Designing a minibinder against anaphase-promoting complex subunit 10

The target was anaphase-promoting complex subunit 10 from Demospongiae, possibly a single domain of it. Every structure and binding outcome here came from computation rather than experiment.

Target sequence: MQQAEDSGAAPPLEIGSQAVWSLSSSKPGFGIAQLRDDSINTYWQSDGLQPHYVNIQFLMKTETISLYLDYKQDESYTPSKVAVRAGSTFNDLTQIAVVEFTEPEGWIDINVLDKHERPVKAFHFQVVILTNHQNGRDAHIRQVKVFEPKSPDKHEHPATLLPFTSTDYAQILR

Starting design: MTEEEFIKKIDKVLDKHIKALKEYIEADEDDDYSEEQIEAILKSFEEMARAQYLQRLREDGLL

Co-folded model of the target and the binder:
């Protein structure tokens, strides 16, 4: 359940499909497609050097980033401490949140707020896994979702900004 | 096909996305981005989108 018990507001819109995603590393078959497939039975699995991170890029105003974590299934692959960074590019990221988890099972909401407690507008968000349970080396996250604020951006995201259309990929393969 | 050959095809596909992103940023009435800021953002977007396509190709067994 991604929603807190907020009976006074409509659910925020998930906007991660408007972004370009990249991962620090991934085992073949356990990458972005699994991280974003709306299934808690699939997961991203890292296979490179620490730290492990998720990059989310597009101009968006974000109130919440949600992770699905499952310590019971993932044990030492389960993150125990995560940072969220934001900026315009890799070179100007600043840390805006740090969250610790003890044996999580389910959706974890991370508030993405600036120093004035307002939703952050940035081109680049990065979720960094700082530590894992049991000092694990590689990580699992089963889903990541990105939510706009209840007062969404005035500009609608144009469909032509979405990468990875079937037409685009077919052109690359020719 | 080599990684270099794929990158050329990816960059050709990304041209329309880069143009659309630039127009989107320029239409944003809430913020006033300098030309230098816009150029940095477009370059970062291109690099990340290219990386995402390359990762997709590796997952599909084509690299």
């Amino acid at each position: 359940m991604q929603q807190a018990e907020d009976s006074g507001a409509a659910p925020p819109l998930e906007i991660g499909s408007q972004a370009v995603w990249s991962l620090s590393s991934s085992k073949p078959g356990f990458g972005i497609a699994q991280l974003r497939d709306d299934s808690i039975n699939t997961y991203w699995q890292s296979d490179g050097l620490q730290p492990h991170y998720v990059n989310i890029q597009f101009l968006m105003k974000t109130e919440t980033i949600s992770l699905y974590l499952d310590y019971k299934q993932d044990e030492s692959y389960t993150p125990s401490k995560v940072a969220v960074r934001a900026g315009s590019t890799f070179n100007d990221l600043t840390q805006i949140a740090v969250v610790e988890f003890t044996e999580p099972e389910g959706w974890i909401d991370i508030n993405v707020l600036d120093k004035h407690e307002r939703p952050v507008k940035a081109f680049h968000f990065q979720v960094v896994i700082l530590t894992n349970h049991q000092n694990g080396r590689d990580a699992h996250i089963r889903q990541v979702k990105v939510f706009e604020p209840k007062s969404p951006d005035k500009h609608e995201h144009p469909a032509t900004l979405l990468p990875f259309t079937s037409t685009d990929y077919a052109q690359i393969l020719r | 096909m080599t990684e270099e050959e794929f990158i050329k095809k990816i960059d050709k596909v990304l041209d329309k996305h880069i143009k659309a992103l630039k127009e989107y940023i320029e239409a944003d009435e809430d913020d006033d981005y300098s030309e230098e800021q816009i150029e940095a953002i477009l370059k970062s977007f291109e690099e990340m989108a290219r990386a995402q396509y390359l990762q997709r190709l590796r997952e599909d067994g084509l690299l």

The 63-residue binder had two helices joined by an acidic loop. Its first helix ran along target Ile172, Asp168 and Leu161, while the loop formed salt bridges with target Lys121. Its second helix crossed target Phe123, Gln57 and Val20 to reach Phe164 and Tyr169. Each variant was built on the best design so far and compared with it.

1. With glutamine 52 to methionine and leucine 57 to glutamate, predicted engagement of the target waned. Binder Gln52 had hydrogen-bonded to the backbone of target Trp21, and binder Leu57 had rested against target Tyr169. The variant could not be placed reliably. Losing that bond or putting charge beside an aromatic ring might have been responsible.

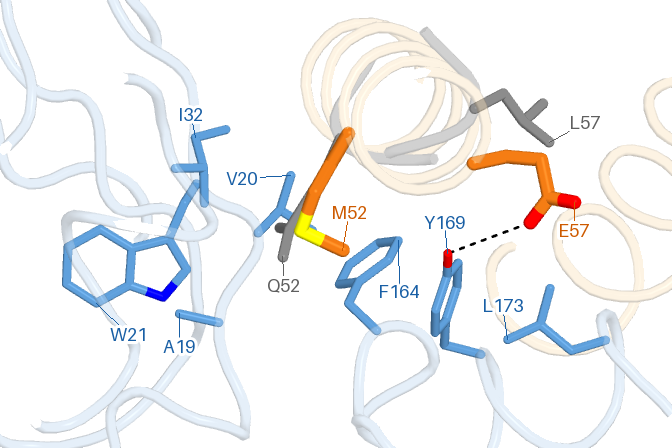
Glutamine 52 to methionine and leucine 57 to glutamate near target Trp21, Phe164 and Tyr169, with old side chains gray, new ones orange and target residues blue. Throughout, dashed lines are the polar contacts of just the one model drawn; a bond that most other predictions lack is treated as absent in the text.

2. Under aspartate 28 to glutamate and glutamate 29 to glutamine, predicted binding was preserved. The longer acid at binder position 28 still paired with target Lys121, while position 29 lost only a glancing touch on target His155. Neither substitution was kept.

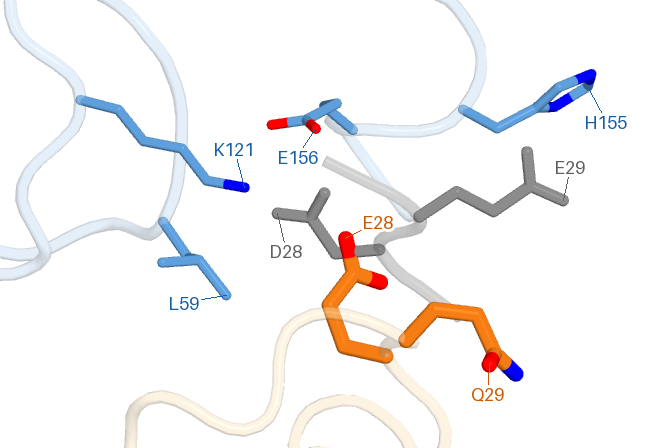
Aspartate 28 to glutamate and glutamate 29 to glutamine near target Lys121 and His155.

3. The variant with valine 13 to isoleucine, methionine 48 to phenylalanine and arginine 56 to leucine looked like a wash in the predictions. Binder Phe48 reached target Phe90, and Leu56 stayed on target Tyr169. However, binder Ile13 held only target Ile172, and Lys16 lost its salt bridge to target Asp168. Gains and losses may have cancelled, and nothing was carried forward.

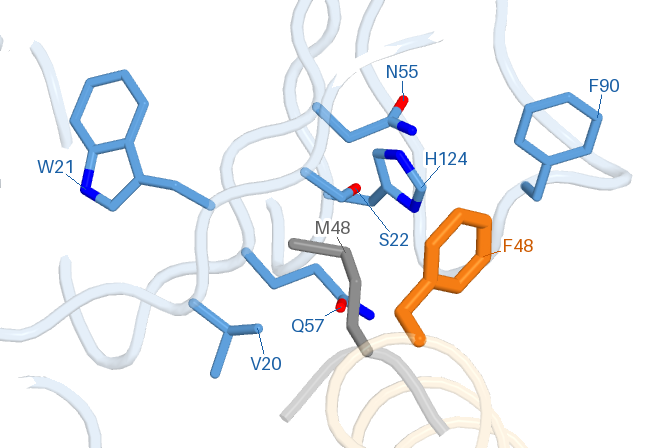
Methionine 48 to phenylalanine near target Gln57 and Phe90.

4. Methionine 1 to isoleucine, phenylalanine 6 to valine and phenylalanine 45 to methionine brought a predicted loss in complex formation. Binder Phe6 had covered target Ile172, whereas Met1 and Phe45 had only grazed the target. No dependable arrangement emerged, so the cost of removing either ring remained conjecture.

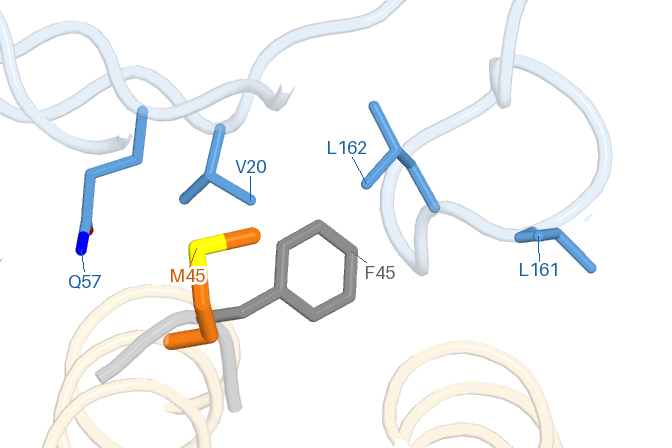
Phenylalanine 45 to methionine near target Val20, Gln57 and Leu161.

5. Given aspartate 30 to leucine and glutamate 59 to glutamine, the binder was expected to bind equally well. Binder Asp30 no longer faced the like charge of target Asp153, but neither new side chain made a lasting contact, and binder Asp31 lost its salt bridge to target Lys121. The starting design remained the best so far.

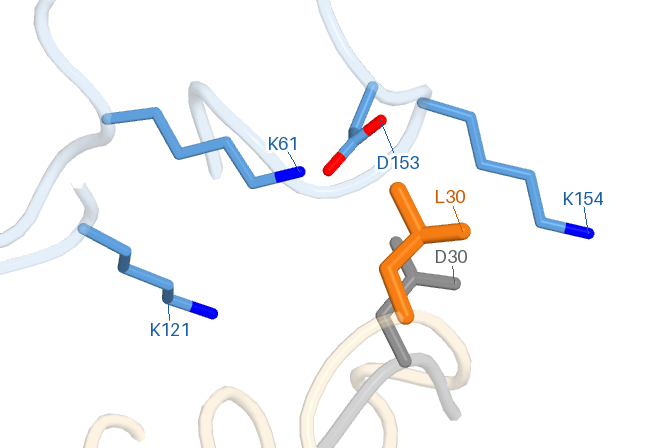
Aspartate 30 to leucine near target Asp153 and Lys121.

6. Aspartate 60 to glutamate with leucine 62 to tyrosine neither helped nor hurt modelled binding. Binder Glu60 retained the hydrogen bond to target Tyr169 and added packing, while binder Tyr62 settled onto target Leu173. These peripheral contacts apparently added little, and the pair was set aside.

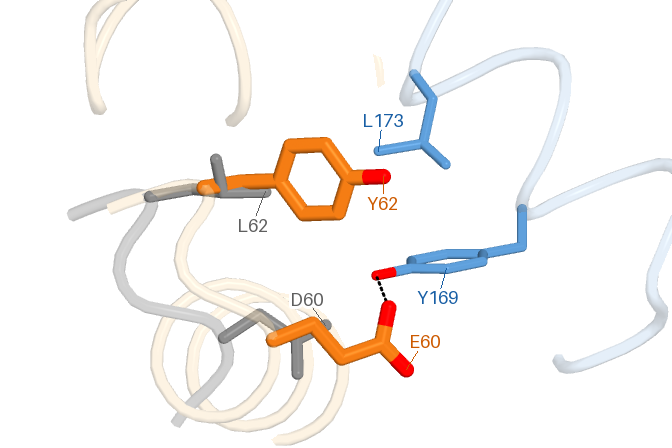
Aspartate 60 to glutamate and leucine 62 to tyrosine beside target Tyr169 and Leu173.

7. With histidine 17 to tyrosine, predicted engagement intensified. Binder His17 had hydrogen-bonded to target Asp168 and the Thr160 backbone. Tyrosine kept the Asp168 bond, bonded to the target's Leu162 backbone instead, and lay against Leu161, Leu162 and Pro163. A larger ring with a polar tip probably suited this hydrophobic loop and its exposed backbone. This became the best design so far.

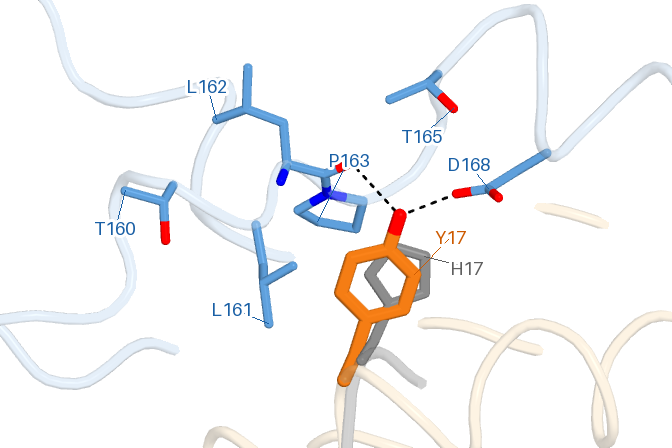
Histidine 17 to tyrosine beside target Leu161, Leu162, Pro163 and Asp168.

8. Under isoleucine 25 to glutamate, isoleucine 41 to valine and alanine 49 to valine, predicted binding was impaired. Binder Ile41 had met target Ser88 and Phe123, Ile25 had shared Phe123, and Ala49 had sat against target Val20 and Phe164. The bound geometry became uncertain. Added charge, lost bulk or crowding could each have contributed.

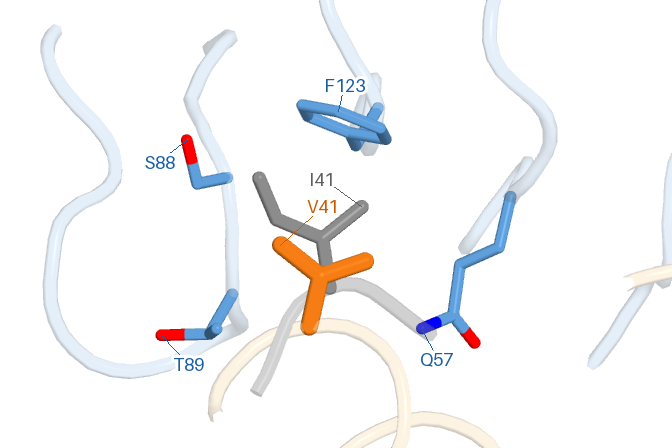
Isoleucine 41 to valine near target Ser88 and Phe123.

9. The variant with tyrosine 24 to phenylalanine and arginine 56 to glutamate looked like a step backward computationally. Without its hydroxyl, binder residue 24 lost the hydrogen bond to target His155 and its packing from His155 to Pro158, touching only Leu59 and Leu161. Binder Glu56 scarcely reached target Tyr169, where arginine had packed. Either loss could have mattered.

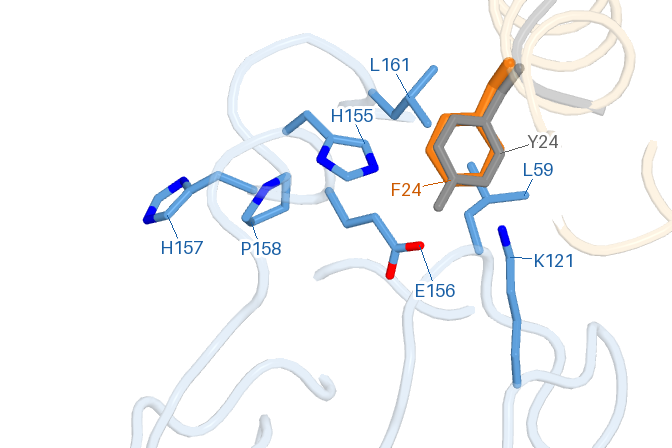
Tyrosine 24 to phenylalanine near target Leu59, His155 and Leu161.

10. Serine 44 to aspartate meant a predicted loss in complex formation. Binder Ser44 had hydrogen-bonded to target Gln57 and touched Thr89. Aspartate kept both and added bonds to target His124 and the Phe90 backbone, but binder Met48 and Ala49 slipped off target Trp21 and Val20, respectively. Partly burying a charge may have cost more than the new bonds repaid.

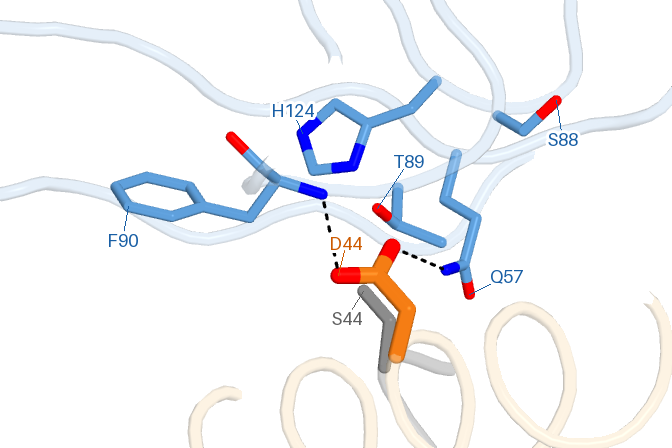
Serine 44 to aspartate among target Gln57, Thr89, Phe90 and His124.

11. With phenylalanine 45 to tyrosine, the binder was expected to bind worse. The ring left target Val20 and Gln57 for Phe58, Phe123 and Pro163, and hydrogen-bonded to the Leu161 backbone. Binder Met48 and Ala49 again lost packing, suggesting that accommodating the hydroxyl disturbed the second helix's fit.

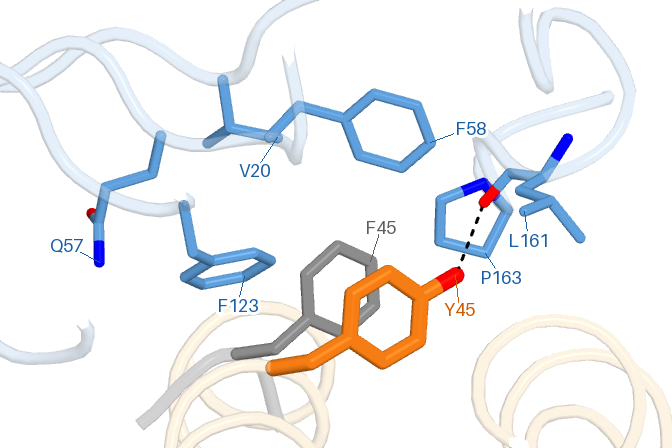
Phenylalanine 45 to tyrosine among target Val20, Gln57, Phe123 and Leu161.

12. Phenylalanine 6 to tyrosine, aspartate 28 to glutamate and isoleucine 41 to leucine together hurt modelled binding, leaving no trustworthy placement. The original residues had met target Ile172, Lys121 and Phe123, respectively. Binder Glu28 had been tolerated in variant 2, which cast tentative suspicion on the other substitutions.

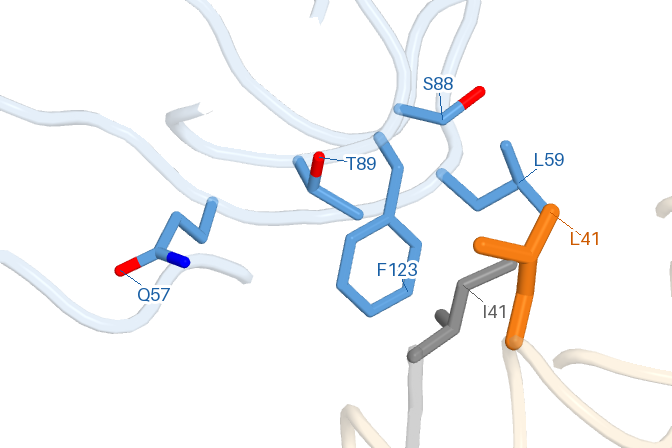
Isoleucine 41 to leucine near target Ser88 and Phe123.

13. With tyrosine 53 to tryptophan, predicted engagement waned. Binder Tyr53 had nestled among target Phe164, Tyr169 and Ile172 while hydrogen-bonding to the Phe164 backbone. The variant found no convincing position on the target. Tryptophan was probably too bulky there, and it lacked the hydroxyl.

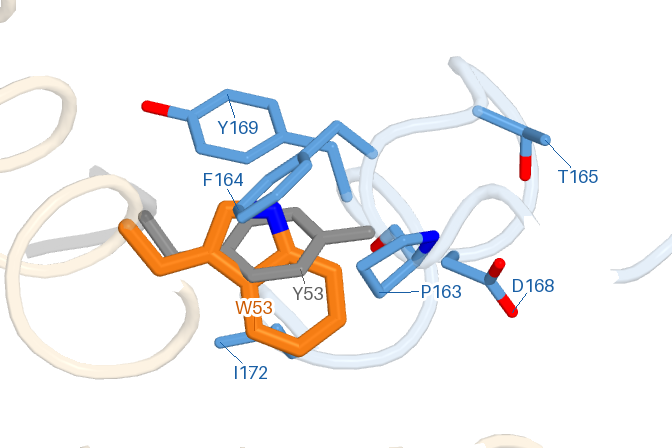
Tyrosine 53 to tryptophan among target Phe164, Tyr169 and Ile172.

14. Under alanine 20 to arginine, glutamine 55 to histidine and leucine 62 to tyrosine, predicted binding was greatly improved. Binder Gln55 had made no stable contact, but histidine lay against target Gly31 and Ile32 and hydrogen-bonded to the Ile32 backbone. Binder Arg20 stayed on target Leu161, and Tyr62 met target Leu173, as in the neutral variant 6. The new histidine foothold was a plausible cause, though it was never tested alone. All three were carried forward.

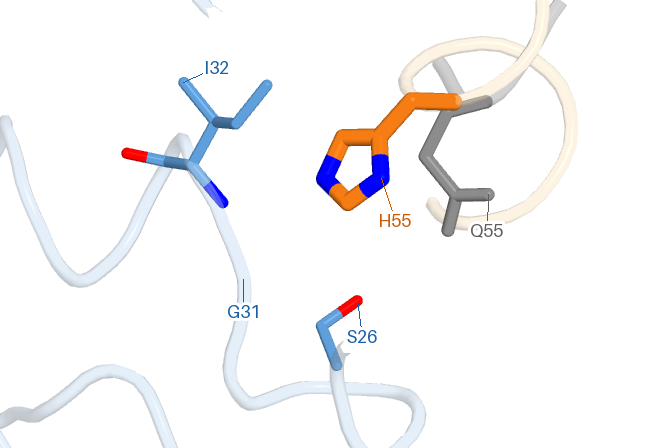
Glutamine 55 to histidine beside target Gly31 and Ile32.

15. The variant with tyrosine 17 to tryptophan, alanine 40 to phenylalanine and arginine 56 to methionine looked like a large step backward in the predictions. Binder Trp17 spread onto target Thr160 and Thr165 and bonded to Asp168, Phe40 only brushed target Thr89, and Met56 stayed on target Tyr169. Elsewhere, binder Leu21, Tyr33 and Ile41 lost target Leu59, Phe123 and Ser88, respectively. The added bulk may have shifted the binder.

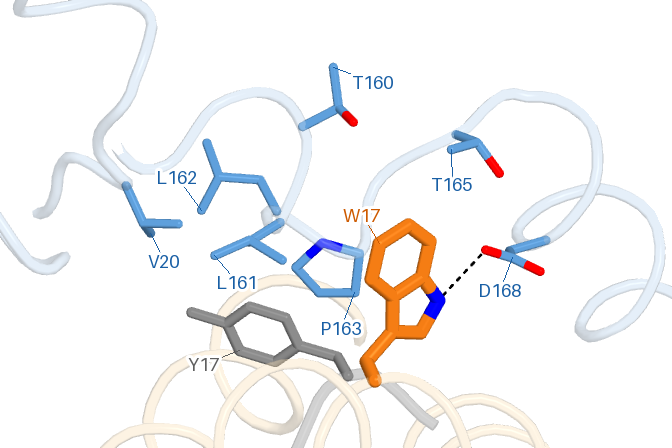
Tyrosine 17 to tryptophan beside target Thr160, Leu161, Pro163 and Asp168.

16. Glutamine 37 to lysine with arginine 56 to methionine brought a predicted gain in complex formation. Binder position 37, previously without a steady partner, formed a salt bridge with target Asp92. Binder Met56 lay against target Phe164 as well as Tyr169, a reasonable setting for a flexible nonpolar chain. Their shares could not be separated, but methionine now seemed an unlikely sole cause of variant 15's decline. Both were kept.

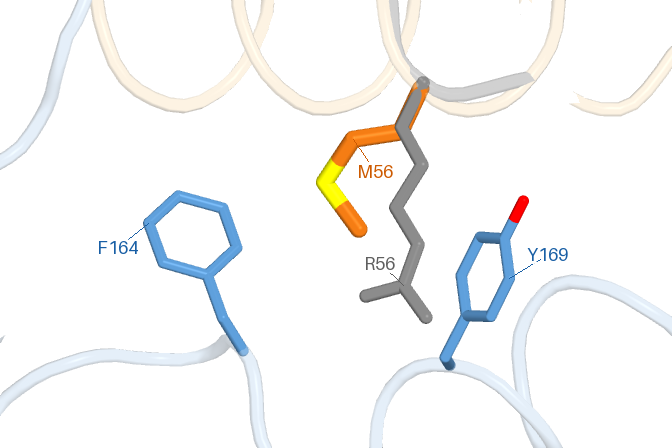
Arginine 56 to methionine beside target Phe164 and Tyr169.

Variant 16 was the best design overall, with a confidently modelled interface and far better predicted binding than the start. It carried the substitutions Tyr17, Arg20, Lys37, His55, Met56 and Tyr62.

Final design: MTEEEFIKKIDKVLDKYIKRLKEYIEADEDDDYSEEKIEAILKSFEEMARAQYLHMLREDGYL

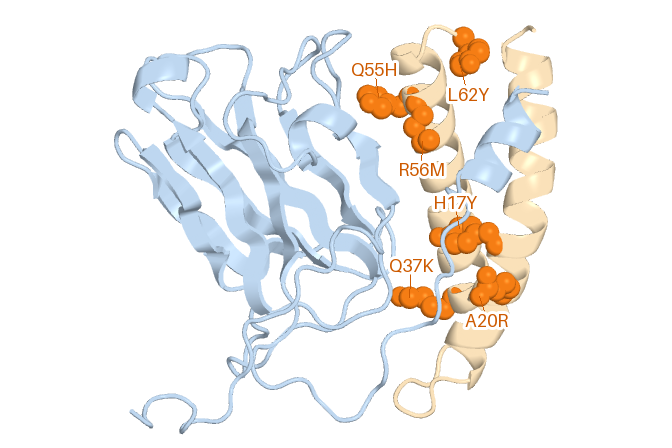
The final complex, with the target pale blue, the binder pale orange and side chains that differ from the start as orange spheres.

The predictions favored a hydrophobic center of closely fitted side chains. The clearest evidence, from single substitutions, supported binder Tyr17 along target Leu161 to Pro163, Tyr53 among target Phe164, Tyr169 and Ile172, Phe45 near target Gln57, and a small, neutral Ser44 bonding to that same glutamine. Grouped substitutions gave weaker support for keeping binder Phe6 on target Ile172, Tyr24 on Leu59, Ile41 on Phe123, Gln52 at the Trp21 backbone, and nonpolar residues 56 and 57 on Tyr169.

Around the rim, the favored design offered complementary polar partners: binder acids at 28 and 31 for target Lys121, Lys37 for target Asp92, His55 for the target's Ile32 backbone and Arg20 for its Thr160 backbone.

The predictions argued against aspartate at binder position 44, tyrosine at 45 and tryptophan at 53. Less certainly, they disfavored tryptophan at 17 and glutamate at 25, 56 or 57. Extra contacts at one position were no guarantee of better predicted binding, especially when neighboring residues lost their packing.